# Minibinder variants against an Rpn family nuclease

The target is an Rpn family recombination-promoting nuclease/putative transposase from Spirochaetales, possibly a single domain of it.

Target sequence: MNYQYLTKEQEQQLALEEKWEKATLANNFIFYKVMRHHLDACKHLIEMLLKIEIEKMEMHNEEVIEIDFDSKGIRLDVFVKDKNKMYDIELQATDTKELPERSRYYQALMDLDTLKSGQTYKELKDSHIIFICLDDIFKKELPVYTFEYICEEDGKTKLNDRAIKHFFIAETCARMIEDEEIRSFFQFLISNKPSNEYTADLDKYVFDAKHNMQWRVQYMTWERQRAYDLEAGIAIGEKRGEHNKAVENAKNFLREGDSPEKIARCVGLSLEEVQKLAEEVQAQRK

Starting minibinder sequence: MSQNDMTEEELLNELLSFTPKISKLPEEKQKADILSLYRLFGGTLSDEEFMKKADEFFARKRQ

Computed backbone of the complex, before any changes:
Amino acid sequence: MNYQYLTKEQEQQLALEEKWEKATLANNFIFYKVMRHHLDACKHLIEMLLKIEIEKMEMHNEEVIEIDFDSKGIRLDVFVKDKNKMYDIELQATDTKELPERSRYYQALMDLDTLKSGQTYKELKDSHIIFICLDDIFKKELPVYTFEYICEEDGKTKLNDRAIKHFFIAETCARMIEDEEIRSFFQFLISNKPSNEYTADLDKYVFDAKHNMQWRVQYMTWERQRAYDLEAGIAIGEKRGEHNKAVENAKNFLREGDSPEKIARCVGLSLEEVQKLAEEVQAQRK
Amino acid sequence: MSQNDMTEEELLNELLSFTPKISKLPEEKQKADILSLYRLFGGTLSDEEFMKKADEFFARKRQ
């Protein structure tokens, strides 16, 4: 079969089918489904990564969007709460160049969700956002980067606002992190080869997820919507560029004294838009 | 691994219930996309029958 004659949509769909068939825990949809549907595995992962013990942990359906196509690039979230703490854990397959800013935005949303009117700020929960990154976005070859605010003037006084960001770099952790259980998890994430009881359980959960036909349908739906949103965003950007150029040309013609009616016709803007621009050009002279 | 683990009705209901949760497309575009996925997964309703069911679903959602 010569695939040169497939439509663009058909080619995209075939690529998605191949991606699903090759998917491992390193796929963010698989990661989300496994962790959301196996709360004990999610709890153990957080306990292992942060070296803490969580007594009682809840997965919140209202606070976790199962799939989010927000144009701000929100990924599938595993948002869980302990009595006094909250955790968001995410898998980041590629460096989107926005991950630090997204970490700030997500933690703000977590705070808004947990602090209600009438509560004091002391009632904020300790906030942990955990990124499992396949790329080292900081390029310092550390297995883990942990961030909290430090006073700039002395370089050591901590703000202690109880908001912490954790970045685990998958390949570096798999190669050199000292904790054997953490190293084994990241080796599994990279190679898809289990090596202990926990990764054997995860391997089984990934297998079950890939054989869930409802989740396969959801994945294909989600990926096609993402592809459409990307195409729509490109088209909007092209329209905005055309509009911005038309606005700039209209302002130049207005400065030359051309009539708004002629300008609207020639540059492809509405008469109302050109008349508003005329007011703006006149105001700027003042 | 069988593509027929879902019945026709299960497939239709999954697509119609899930797509509106995640989509920002206009309704007519959503219906077209769901039809495309329905065919991909081996759905057998005619286009007219499918669109009738989709229309009924989206009418209920607007209530």

All structures and binding effects described here are computational predictions, and none is measured experimentally.

## The N-terminal loop and the two helices

The first variant changes binder M to N at position 6, where the methionine packs from a loop against target M213 and Q214. The predicted effect is strongly negative, and the starting design remains the parent sequence. No reliable complex is modelled. Asparagine is shorter and polar, so it probably cannot replace the nonpolar contact with M213.

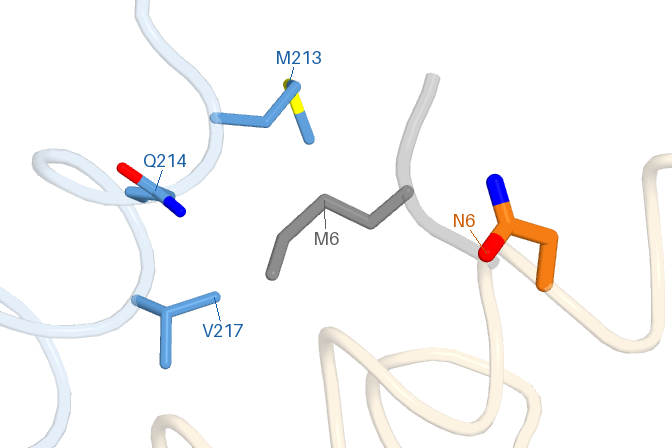
M to N at position 6, overlaid on the parent pose near target M213, Q214 and V217, with the old side chain gray, the new one orange and target residues blue. Here and below, any dashes link polar atoms that lie close in one sampled model; the text counts only contacts that most of the models share.

In binder helix 1, F18 lies against target Q218 and T221. Changing F to Y at position 18 improves predicted binding, and this variant becomes the parent sequence. Y18 keeps the same partners, so the contacts do not explain the gain, although a hydroxyl-bearing ring may suit these polar neighbors.

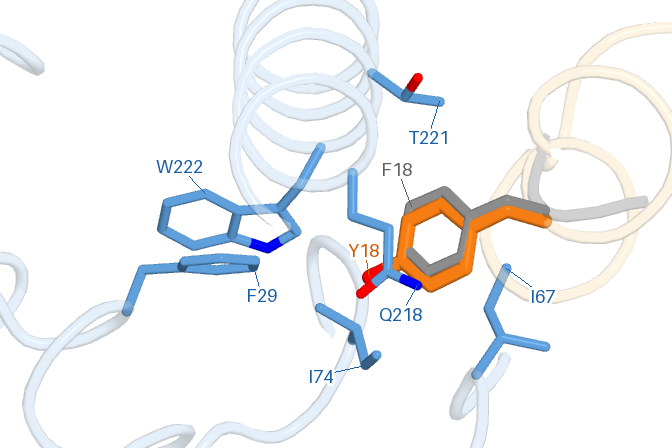
F to Y at position 18, with target Q218, T221 and W222.

Two mutations come together next: I to V at position 22 and S to Q at position 36. Binder I22 contacts target I74, T221, W222 and Q225, while S36 in helix 2 hydrogen-bonds to target E9 and R224. The pair ranks better and is carried forward. The smaller V22 rests on target I65 and W222, and Q36 bonds to R224 only. Elsewhere, binder L37 gains contact with target M220, and binder F41 leaves target M213. The helices may settle more favorably, but neither mutation can be credited alone.

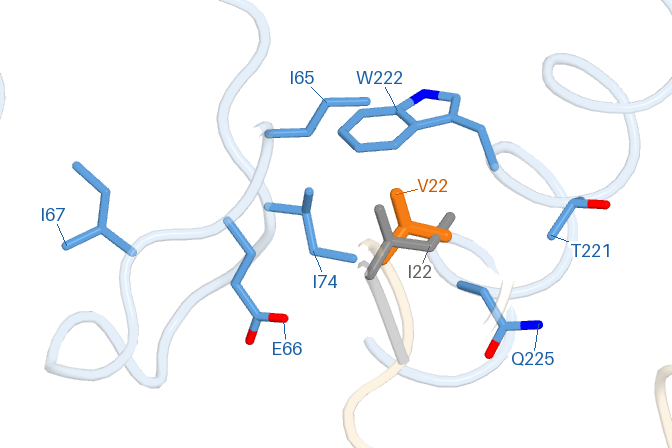
I to V at position 22, with target I65, I74, T221, W222 and Q225.

Position 18, whose ring covers target Q218 and T221, is then changed from Y to R. This variant scores far below the parent sequence and has no dependable pose. A flexible, charged side chain is probably a poor substitute for a flat aromatic surface.

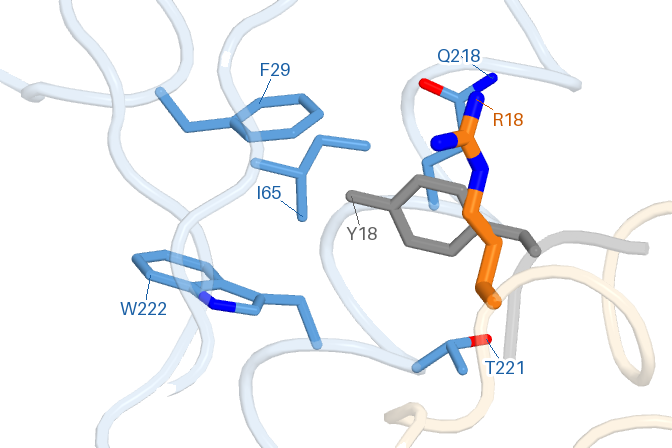
Y to R at position 18, with target Q218, T221 and W222.

The next variant combines E to R at position 14 with V to I at position 22. Binder E14 hydrogen-bonds to target Q214 and Q218 and touches V217, while V22 contacts target I65 and W222. Predicted binding is greatly reduced, and the binder cannot be placed with confidence. Because earlier designs accommodate I22, the arginine is the likelier cause, though it is not tested separately.

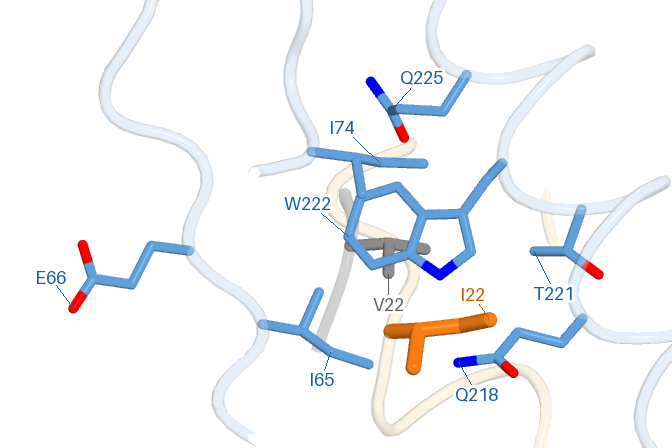
V to I at position 22, with target I65, T221 and W222.

Another variant pairs V to A at position 22 with D to N at position 33. V22 sits against target I65 and W222. Binder D33, in helix 2, forms a salt bridge with target R224, hydrogen-bonds to Q225 and Y228, and also packs against Y228. The calculation strongly disfavors the pair and yields no trustworthy pose. Alanine offers less nonpolar surface and asparagine lacks the charge, so either change could be responsible.

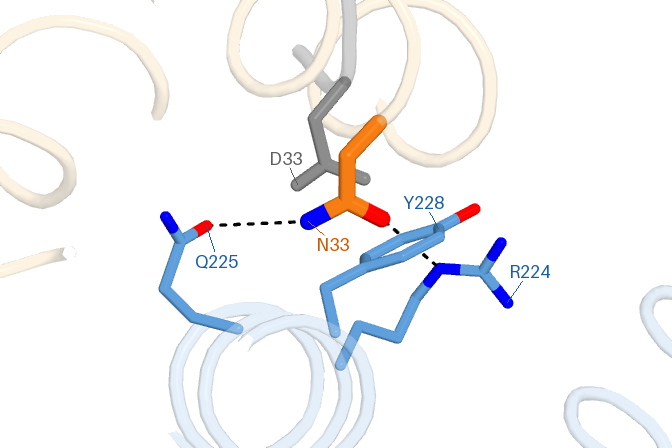
D to N at position 33, with target R224, Q225 and Y228.

Three mutations are then made at once: Y to D at position 18, L to Q at position 37 and F to R at position 41. Y18 contacts target Q218 and T221, L37 contacts M220, T221 and R224, and F41 contacts V217 and M220. The variant ranks far worse, with no reliable binding mode. Placing polar or charged groups at all these sites probably dismantles the hydrophobic face that meets the target helix.

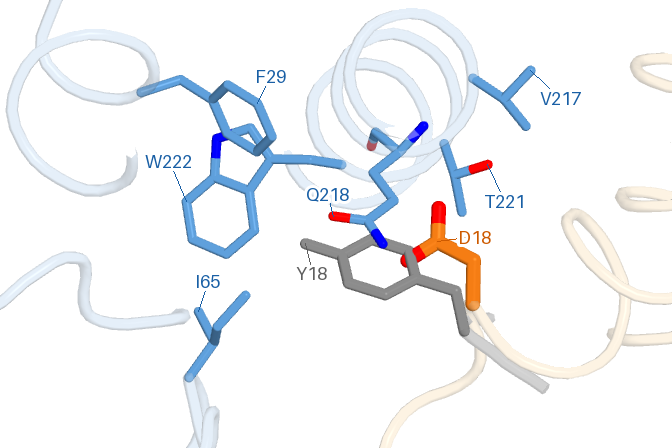
Y to D at position 18, overlaid on the parent pose near target V217, Q218, T221 and W222.

## The connecting loop

Binder L25, in the loop between the helices, leans on target Y228. With L to G at position 25, the predicted effect is strongly negative and the pose is uncertain. Glycine leaves nothing to pack against the ring and may also loosen the loop.

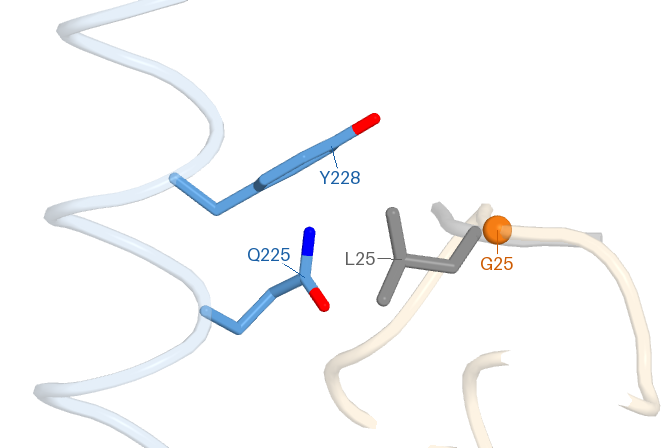
L to G at position 25, with target Q225 and Y228.

The following variant changes K to Q at position 24 and L to Q at position 25. Binder K24 hydrogen-bonds to the backbone of target S71 and touches S71 and G73, while L25 contacts target Y228. It scores far below the parent sequence, and no convincing complex emerges. A polar replacement for L25 may weaken packing on Y228, but loss of the lysine could matter as well.

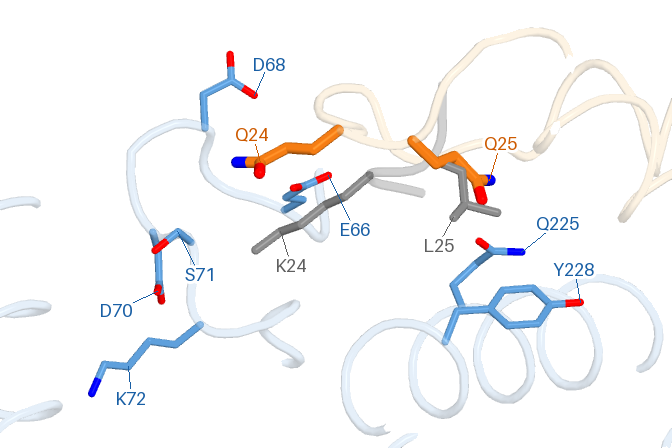
K to Q at position 24 and L to Q at position 25, overlaid on the parent pose near target D70, S71 and Y228.

T to F at position 19 is tested with K to D at position 24. Binder T19, in helix 1, touches target T221, and K24 reaches target S71 and G73. Predicted binding is greatly reduced, leaving the pose unresolved. Phenylalanine may crowd T221, or aspartate may be repelled by the acidic target loop that includes D68 and D70.

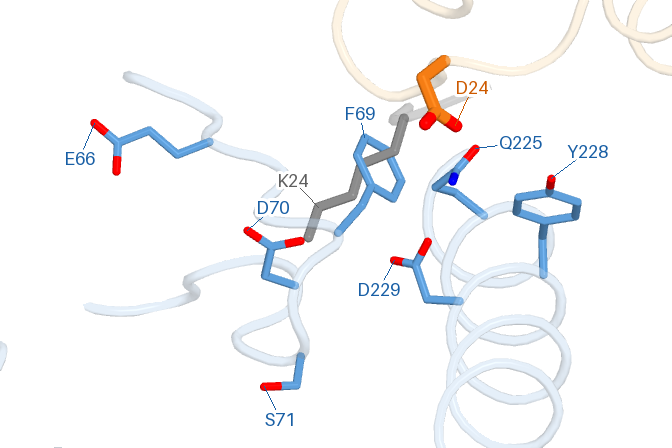
K to D at position 24, with target E66, D70, S71 and D229.

## Contacts along the target helix from M213 to Y228

The next mutations are D to N at position 5 and D to F at position 33. Binder D5 only grazes target M213, whereas D33 engages target R224, Q225 and Y228. This variant ranks far worse, although it still yields a pose. N5 remains marginal, and F33 packs against R224 and Q225 without the salt bridge or hydrogen bonds. Binder M6 gains contact with target V217, but Q36 loses its bond to R224 and L37 leaves M220. The lost polar interactions around R224 are the likeliest cause.

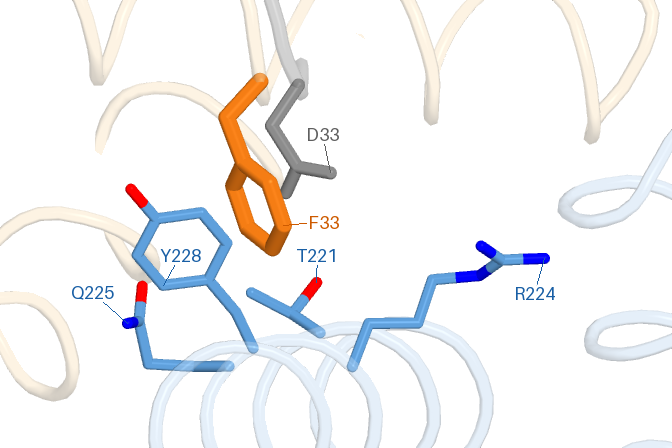
D to F at position 33, with target T221, R224, Q225 and Y228.

A further variant carries V to Q at position 22, D to E at position 33 and L to M at position 37. In the parent sequence, V22 contacts target I65 and W222, D33 pairs with R224, and L37 contacts M220, T221 and R224. The combination is strongly disfavored by the calculation and has no credible pose. Glutamine adds polarity at a nonpolar contact, while the longer glutamate and methionine may fit poorly. Their effects cannot be separated.

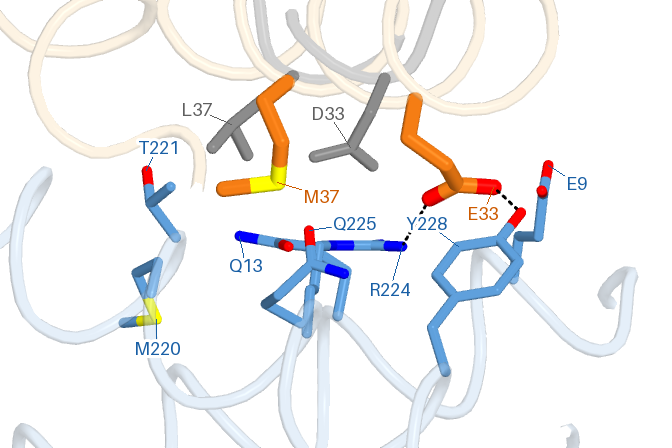
L to M at position 37 and D to E at position 33, with target M220, T221, R224 and Y228.

Y to D at position 18 is next made alone, replacing the ring that lies on target Q218 and T221. The variant scores far below the parent sequence, without a reliable pose. This mutation is therefore damaging even with L37 and F41 intact. Together with the arginine result, it suggests that the site needs an uncharged aromatic side chain.

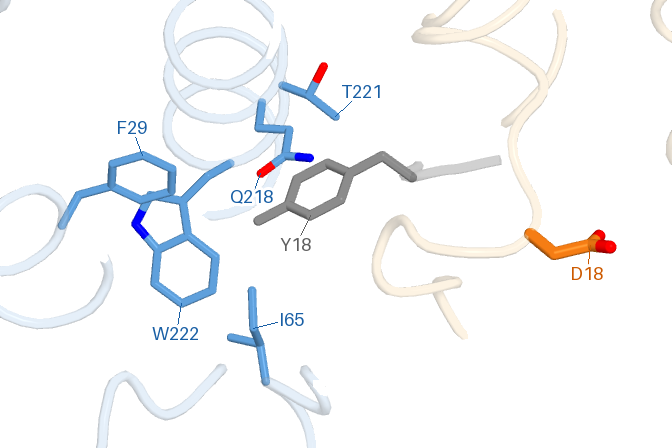
Y to D at position 18, overlaid on the parent pose near target Q218, T221 and W222.

L to I at position 25 is combined with Q to E at position 36. L25 packs against target Y228, and Q36 hydrogen-bonds to target R224. The predicted effect is strongly negative, and the binder's placement is uncertain. Isoleucine branches closer to the backbone and may fit Y228 poorly. Glutamate could pair with R224, but might be repelled by target E9.

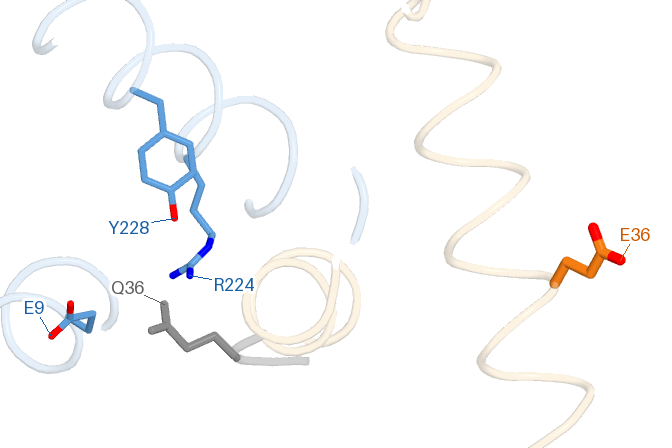
Q to E at position 36, overlaid on the parent pose near target E9, R224 and Y228.

Another set comprises E to Y at position 14, S to Y at position 23 and F to L at position 41. E14 contacts target Q214, V217 and Q218, S23 in the connecting loop hydrogen-bonds to Q225, and F41 contacts V217 and M220. The variant ranks better and becomes the parent sequence.

The pose shifts. Y14 packs against target Q214 and V217 and keeps the bond to Q218, Y23 spreads over T221, R224 and Q225, and L41 moves to M213 and R216. Binder Y18 gains a hydrogen bond to target W222, V22 gains contact with T221, and L11 exchanges V217 for M213. The bonds from binder D33 to Q225 and from Q36 to R224 are lost. Broader aromatic coverage of the target helix may outweigh these losses, but no mutation is isolated.

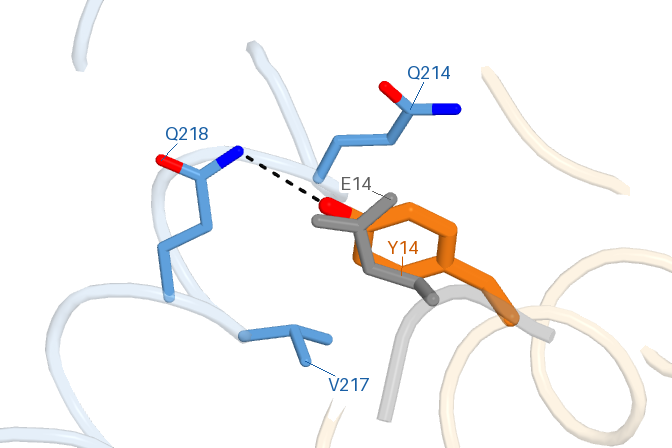
E to Y at position 14, with target Q214, V217 and Q218.

Binder D33 now hydrogen-bonds to target Q13 and Y228, packs against Y228 and retains its salt bridge with R224. With D to Y at position 33, predicted binding is greatly reduced and no dependable pose is found. The bulky, neutral ring probably cannot replace a compact carboxylate beside R224.

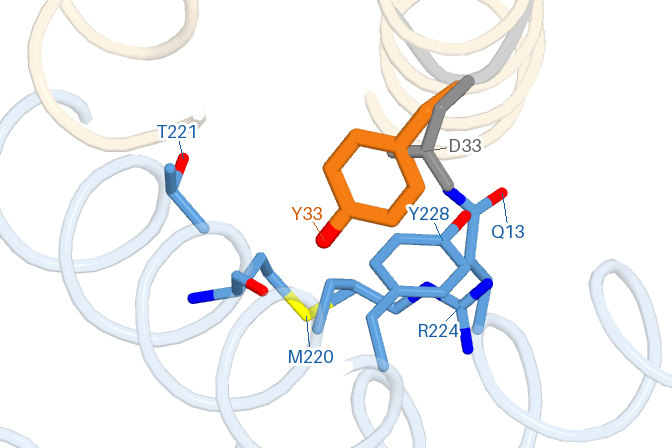
D to Y at position 33, overlaid on the parent pose near target Q13, R224 and Y228.

## The interface as a whole

The best design carries Y14, Y18, V22, Y23, Q36 and L41. It ranks far better than the starting design, and its interface is predicted with confidence.

Final minibinder sequence: MSQNDMTEEELLNYLLSYTPKVYKLPEEKQKADILQLYRLLGGTLSDEEFMKKADEFFARKRQ

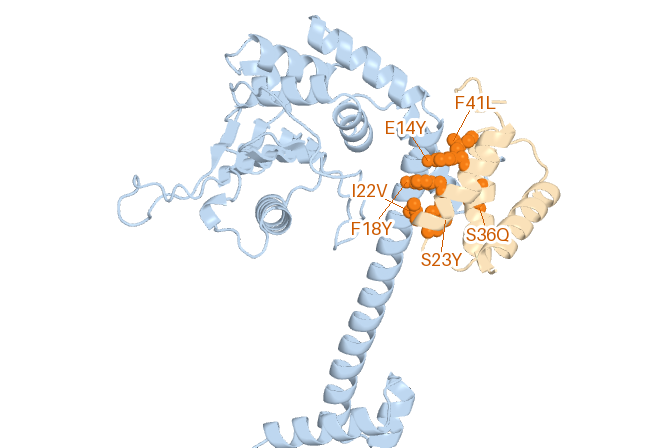
The final complex, with the target pale blue, the binder pale orange and side chains that differ from the start as orange spheres.

The predictions favor a binder that covers the target helix from M213 to Y228 with aromatic and aliphatic side chains and places an acidic group beside R224. Single mutations give the clearest guidance on the binder: methionine at position 6 against M213, an aromatic ring at 18 (preferably tyrosine) against Q218 and T221, leucine at 25 against Y228, and aspartate at 33 for the salt bridge.

Y14, V22, Y23, Q36 and L41 are favored only as parts of combinations. Binder L11, L15 and L37 add nonpolar contacts with target M213, V217 and M220, respectively. The calculations argue against charge at position 18, asparagine at 6, glycine at 25 and aromatic bulk at 33. Less directly, they also argue against polar replacements at positions 22, 25, 37 and 41.